Our target is a cysteine-rich CPCC domain-containing protein from Alphaproteobacteria, possibly just one domain of it: MEDPRQFNIENGQGLLLCPSCGFPGYSDKPAYDERGGIVGTTICSCCLWEPGFDDDQLASVNAGDTILQSLKNYRAKLGTLQLGQGGRDRRPKDFNVERQLSVLFAIAPHVR

Our starting binder is a nanobody, numbered sequentially along its chain: EVQLVESGGGLVQAGGSLRLSCVASGISVRESELAWYRQPPGNERDWVATILKRQIEYADSVKGRFTVSRDNAKNTLYLQMNSLEPEDTATYYCWDDANEIWGQGTLVTVSS

The predicted pose of the binder on its target:
Amino acid sequence: MEDPRQFNIENGQGLLLCPSCGFPGYSDKPAYDERGGIVGTTICSCCLWEPGFDDDQLASVNAGDTILQSLKNYRAKLGTLQLGQGGRDRRPKDFNVERQLSVLFAIAPHVR
Amino acid sequence: EVQLVESGGGLVQAGGSLRLSCVASGISVRESELAWYRQPPGNERDWVATILKRQIEYADSVKGRFTVSRDNAKNTLYLQMNSLEPEDTATYYCWDDANEIWGQGTLVTVSS
Repeated sequence: MEDPRQFNIENGQGLLLCPSCGFPGYSDKPAYDERGGIVGTTICSCCLWEPGFDDDQLASVNAGDTILQSLKNYRAKLGTLQLGQGGRDRRPKDFNVERQLSVLFAIAPHVR
Repeated sequence: EVQLVESGGGLVQAGGSLRLSCVASGISVRESELAWYRQPPGNERDWVATILKRQIEYADSVKGRFTVSRDNAKNTLYLQMNSLEPEDTATYYCWDDANEIWGQGTLVTVSS
């Protein structure tokens, strides 16, 4: 029904965008195949979204959710998300999640 | 407040196995970047393994013998230690990277 490959979103510079927050370059290769998120491909350094983990339908927190629904649920928490200190935070100094999401939704309205 | 409580340490013969637990409160083990460290007697703390979502990394000295896992329902991180050697003798600590919090530690003694 849902084709997970639709969540591989590229901007005009050929950078893959995080389908949760829109962070450009969150993955160096497509993180979704026909079966879903490819575990072990990436964790977004902006919002910590992990394809295949945060949208795993078998996890109790995602029970019965499509990938899109999991993205919407995760995105609702972006304003309060606390990032780790282990060098994974690659957000720019002028980071603005609302602006970043606007760009994402313009390129990929299907993930809104 | 964040708290980490390790347990499961004890005396074990070389070649034996032991499972350590780290029960967390104030954070989600599913979402958090957590690590195991160990401190051999009279030495510095050495990194053992790190888990963030589905990404797990191990120190070379423990690869193939130690396995990190979690039980999200119990909010507990595990370290399964197999093929134990006397040089694995140490106090083992759980670490929360985002909050920079250590547990109290649990002592593992491997006798020859």

The site is mostly loops. On the target, hydrophobic V39, I43, L48 and F53 lie among acidic E50, D54 and D56, with helical Y74 and K77 nearby and another loop running from Q82 to R90. The nanobody approaches with all three CDRs. All the structures and binding effects we discuss come from prediction, not from laboratory tests. Each variant is built on and compared with the best design so far, the incumbent.

We begin in CDR2 with L52F/I56L/E57S, which is predicted to weaken binding. Binder L52 rests against target I43 and R88, while the other two positions make no consistent contact. Phenylalanine may be too bulky here, but the variant cannot be placed reliably on the target, so that is only an inference.

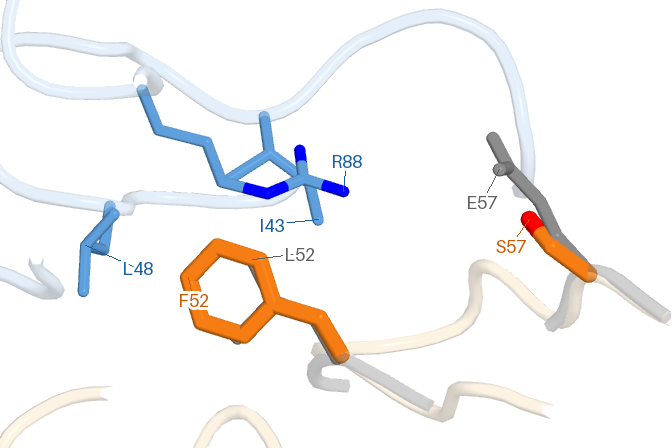
L52F and E57S, overlaid on the incumbent's pose near target I43, L48 and R88, with old side chains gray, new ones orange and target residues blue. Here and below, any dashes link polar atoms that lie close in one sampled model; some don't hold up in repeat predictions, and the text doesn't count them.

With R30W/L52I/Q55L, predicted binding is reduced. Binder R30, in CDR1, lies against target F53 and V61 and hydrogen-bonds to the F53 backbone, and binder Q55 touches target I43. Hydrophobic replacements might seem to suit such neighbors, yet no dependable binding mode emerges.

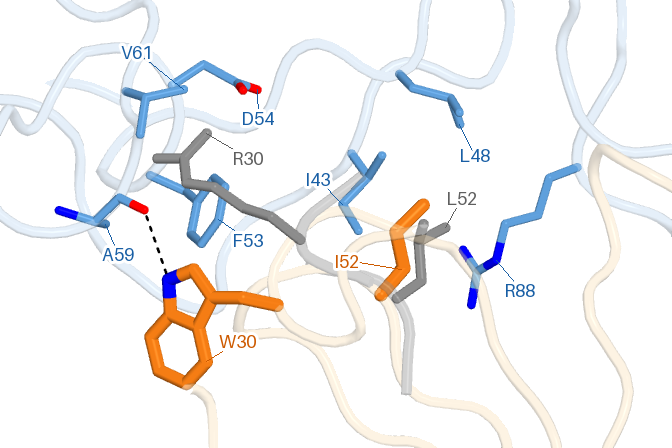
R30W and L52I, with target F53, V61, I43 and R88.

Next, K53I/D97N/A98T is predicted to weaken binding sharply, leaving the pose uncertain. Binder K53 reaches along target L48, E50 and F53, forms a salt bridge with D54, and hydrogen-bonds to Y74 and the L48 backbone. Isoleucine can make none of those polar bonds. However, CDR3 changes too, where D97 hydrogen-bonds to the backbone of target Q85 and G86, so the causes are entangled.

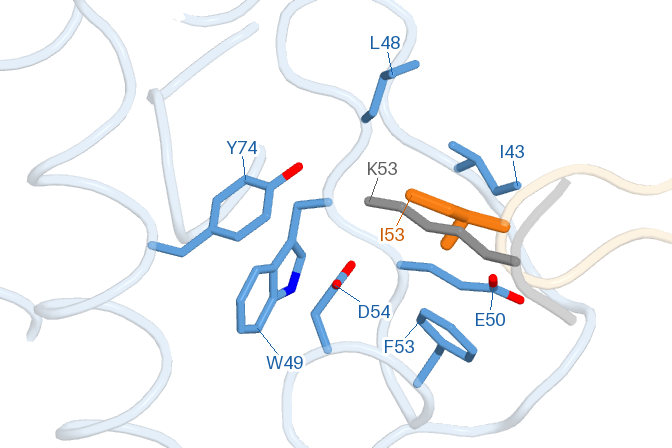
K53I, overlaid on the incumbent's pose, with target L48, E50, F53, D54 and Y74.

For R30G/E33S/D97F, predicted binding is greatly reduced. Glycine removes the side chain that meets target F53, serine cannot keep binder E33's salt bridge to target R88, and phenylalanine cannot accept hydrogen bonds as D97 does. With no trustworthy pose, we cannot rank these losses.

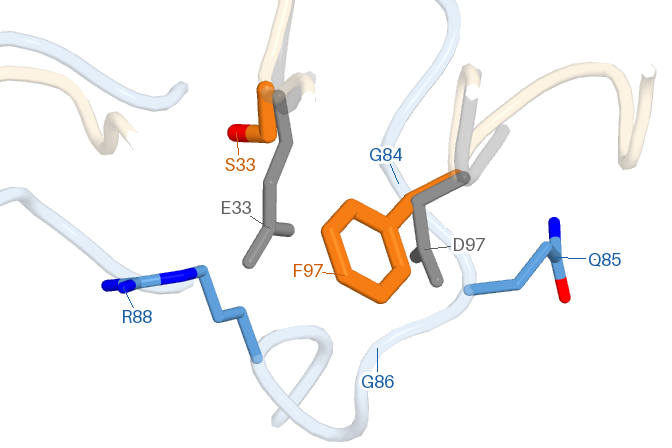
D97F and E33S, overlaid on the incumbent's pose, with target Q85, G86 and R88.

R30I/E31H/D97E is also predicted to weaken binding substantially. Binder E31 sits near the like charge of target D54, which histidine could relieve. But the arginine at 30 is gone and the acid at 97 is longer, and any benefit is hidden in a complex that no longer settles.

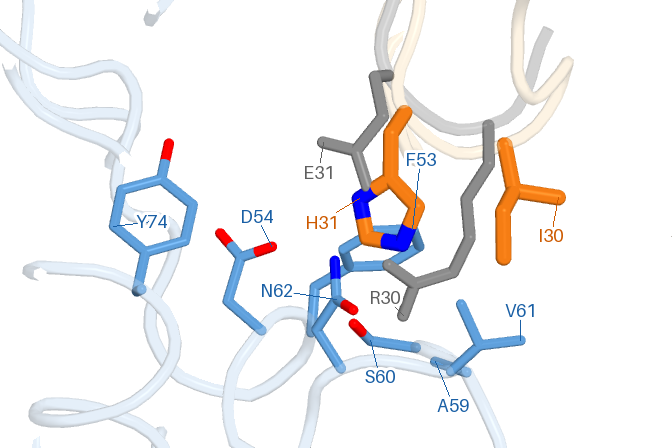
R30I and E31H, with target F53, D54 and V61.

When we try R30L/Q55N/D97E, predicted binding is reduced and the placement is again doubtful. The binder's substitutions at 55 and 97 keep their functional groups but alter their reach, while leucine cannot reproduce R30's side-chain hydrogen bond to target F53.

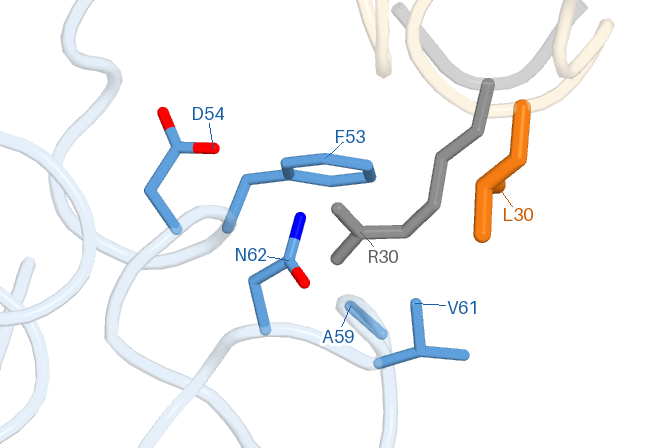
R30L, with target F53, D54 and V61.

Now take R30K alone. It is predicted to weaken binding greatly, and no convincing pose survives. Here we can assign the effect: positive charge at binder position 30 is not enough. Arginine's flat guanidinium probably matters because it can both lie against target F53 and donate a hydrogen bond to its backbone. That fits the earlier replacements here too.

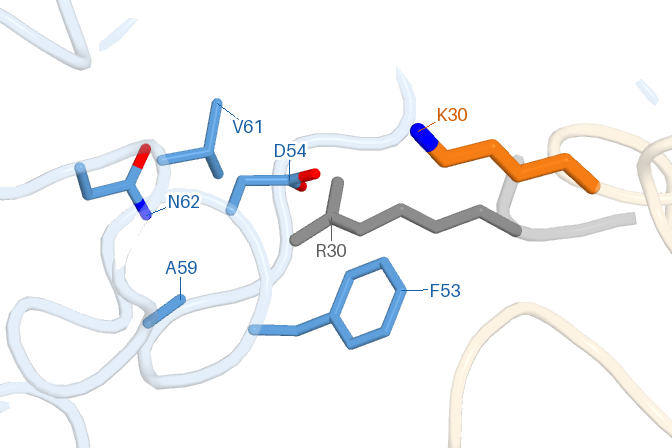
R30K, with target F53, D54 and V61.

The single substitution E33R, in CDR1, is predicted to strengthen binding. The binder gives up its salt bridge to target R88, and the new arginine lies against R88 despite their like charges, forming a salt bridge with target D89. Arginines can stack, and the neighboring acid plausibly offsets the repulsion. This becomes the incumbent.

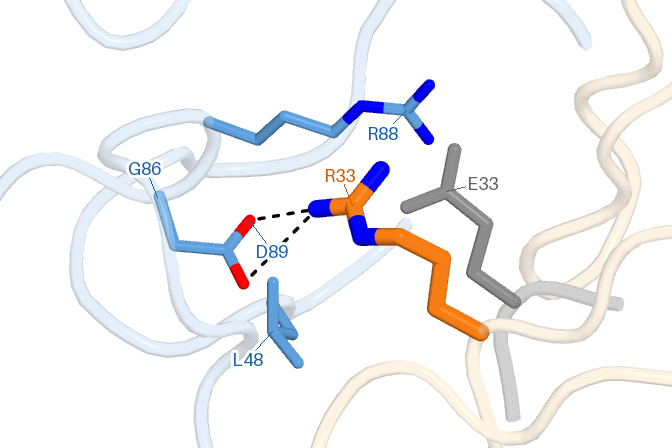
E33R, with target R88 and D89.

On that background, D97N leaves predicted binding much reduced. Binder D97 now rests against target G84, and asparagine is almost the same size, yet the pose becomes unreliable. That contact alone does not explain the result. The carboxylate may matter beside this arginine-bearing target loop, or in shaping CDR3.

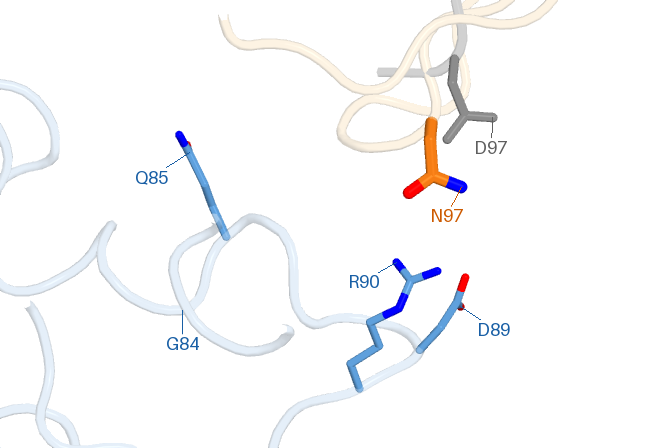
D97N, with target G84, Q85, D89 and R90.

R33E/L52F/E100R is predicted to weaken binding markedly. It undoes the bridge to target D89, enlarges the side chain against target I43, and reverses the charge of binder E100, which touches target Q85. No clear pose remains to separate these effects.

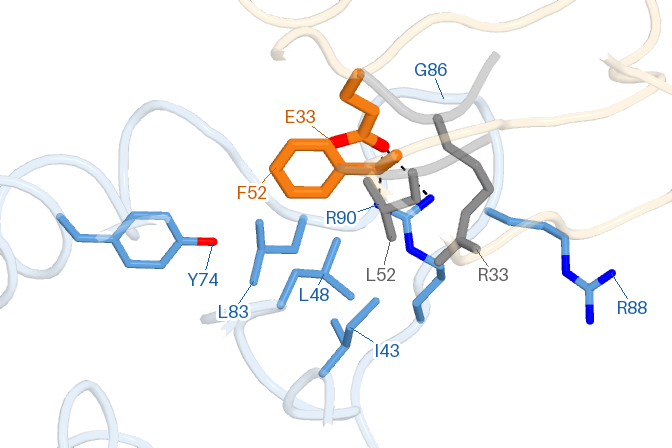
L52F and R33E, with target I43, L48, R88 and R90.

With R54L/Q55L/A98T, predicted binding is again strongly reduced. Binder R54 lies across target V39 and F53, its backbone hydrogen-bonded to target E50, and binder A98 touches target Q82. Two leucines make this CDR2 turn greasier beside an acid, and threonine may crowd CDR3, but the arrangement is too uncertain to confirm either idea.

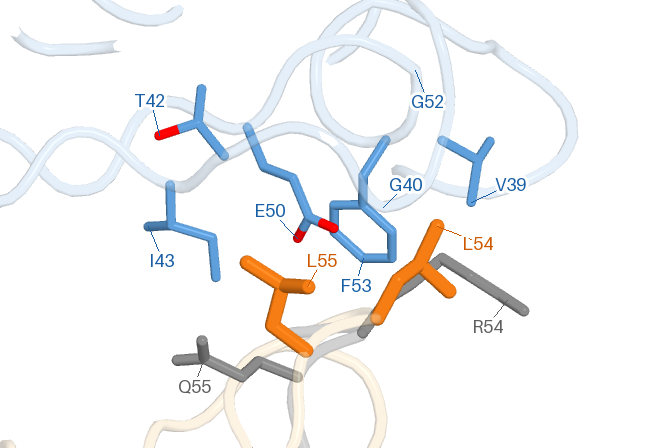
R54L and Q55L, with target V39, I43, E50 and F53.

Consider T50L/K53E/D97T, which is predicted to weaken binding severely. Binder T50 only grazes target R88. The likelier problems are a glutamate where K53 sits between target E50 and D54, and the loss of the binder's D97 carboxylate, though without a credible pose neither is singled out.

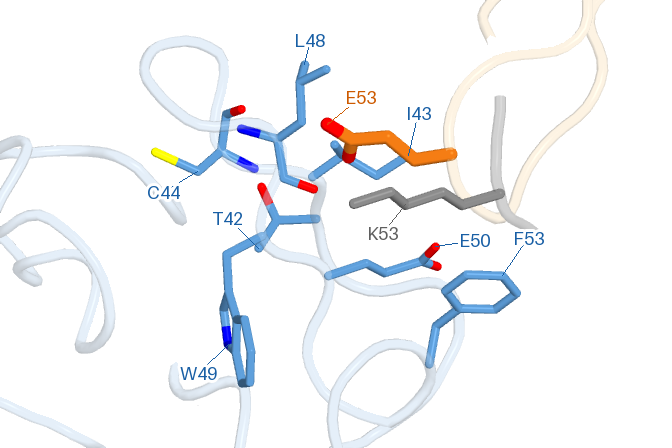
K53E, overlaid on the incumbent's pose, with target L48, E50 and F53.

For E31Y/A98P/N99D, predicted binding is far lower, and the nanobody finds no definite position. Tyrosine removes the like charge near target D54. Meanwhile, proline constrains the binder's backbone where A98 meets target Q82, and N99, which just brushes Q82, gains a charge. A distorted CDR3 is one possible explanation.

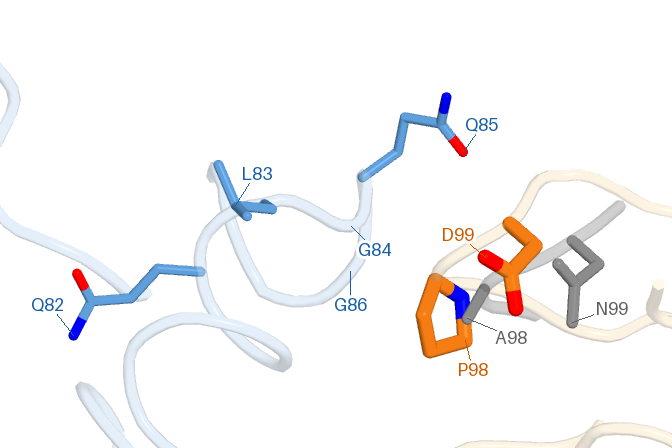
A98P and N99D, with target Q82, G84 and Q85.

Q55E on its own leaves predicted binding essentially unchanged. The glutamate keeps glutamine's contact with target I43 but comes near the like charge of target E50. Elsewhere, binder E57 gains a salt bridge to target R88, and binder R33 stops lying against that residue. These shifts may cancel, and the incumbent stays.

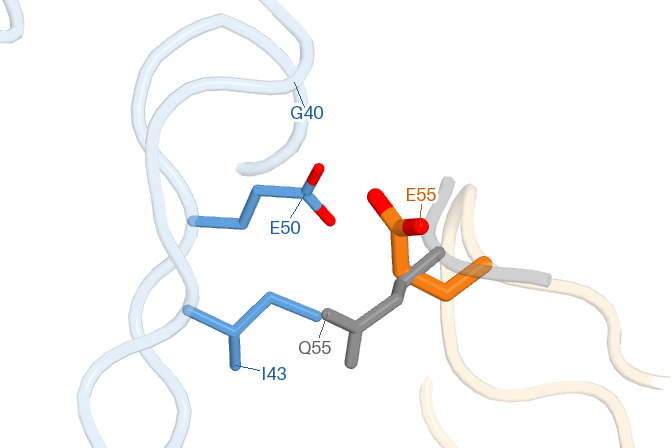
Q55E, with target G40, I43 and E50.

Then comes R30H/T50S/L52W, predicted to weaken binding heavily. Histidine shortens the binder's reach toward target F53, serine trims a peripheral residue, and tryptophan adds bulk against target I43. The pose is unresolved, as with every earlier replacement of R30.

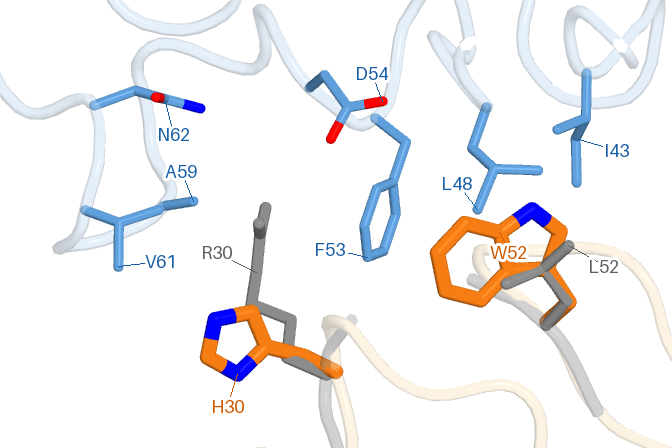
L52W and R30H, overlaid on the incumbent's pose, with target I43, L48, F53 and V61.

With R33E/R54N/Q55E, predicted binding is improved. Binder N54 keeps the backbone hydrogen bond to target E50 and nestles against V39, E50 and F53, so arginine is dispensable here. Binder E55 still touches target I43 and now forms a salt bridge with target R90. The restored E33 lies against target R88 without the D89 bridge, while binder A98 and E100 lose their contacts with target Q82 and Q85. Since E33R helped alone and Q55E was neutral, the gain may come from N54 or from the combination. All three carry forward in the new incumbent.

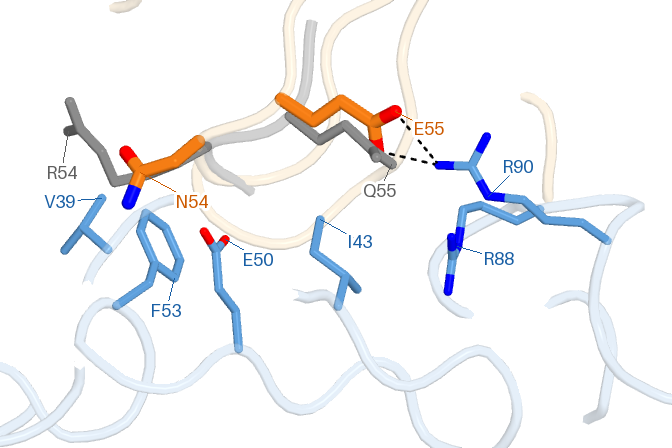
R54N and Q55E, with target V39, I43, E50, F53 and R90.

From there, L52V/N54S/E55R is predicted to strengthen binding. Binder V52 keeps leucine's contact with target I43 but lets go of L48. Binder S54 gives up asparagine's snug contacts, retains the backbone hydrogen bond to target E50, and adds a side-chain hydrogen bond to it. Binder R55 stays against target I43 without the R90 bridge, and binder K53 now touches I43 too. Smaller side chains may let CDR2 sit closer, although no substitution is isolated. This variant becomes the incumbent.

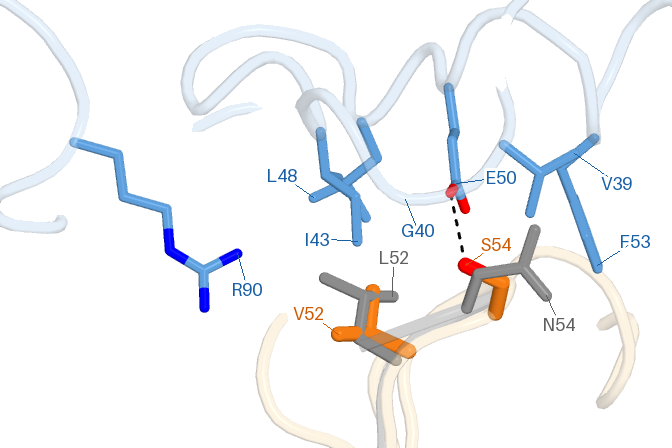
N54S and L52V, with target I43, L48, E50 and F53.

That makes it the best design overall, with a confidently modelled interface and much stronger predicted binding than the start. Its net substitutions are L52V/R54S/Q55R: EVQLVESGGGLVQAGGSLRLSCVASGISVRESELAWYRQPPGNERDWVATIVKSRIEYADSVKGRFTVSRDNAKNTLYLQMNSLEPEDTATYYCWDDANEIWGQGTLVTVSS

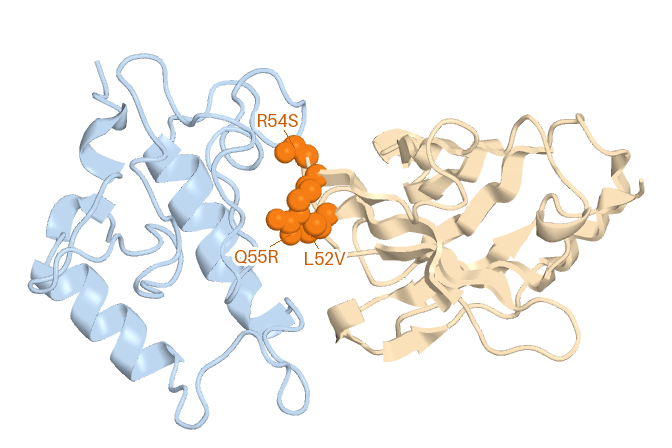
The final complex, with the target pale blue, the binder pale orange and the side chains that differ from the start as orange spheres.

So what does this target want? The predictions favor arginine at binder position 30, against target F53 and its backbone, and aspartate at 97, which ends up bridging to target R90. Even the close substitutes lysine and asparagine, respectively, sharply reduce predicted binding. They also favor lysine at 53, bonded to target D54, Y74 and the L48 backbone, though it is only ever replaced alongside other residues.

Around K53, the favored CDR2 has a compact hydrophobic residue at 52 against target I43, a small polar one at 54 bonding to target E50, and a long polar one at 55, where contact with I43 persists with either charge. Charges elsewhere depend on context: position 33 can take either sign, and in the final model binder E31, E33 and E100 pair with target K77, R90 and R88, respectively. Beyond leaving R30, K53 and D97 intact, the predictions argue against aromatics at 52, leucines at 54 and 55, and threonine or proline at 98, with the caution that these appear only in combinations.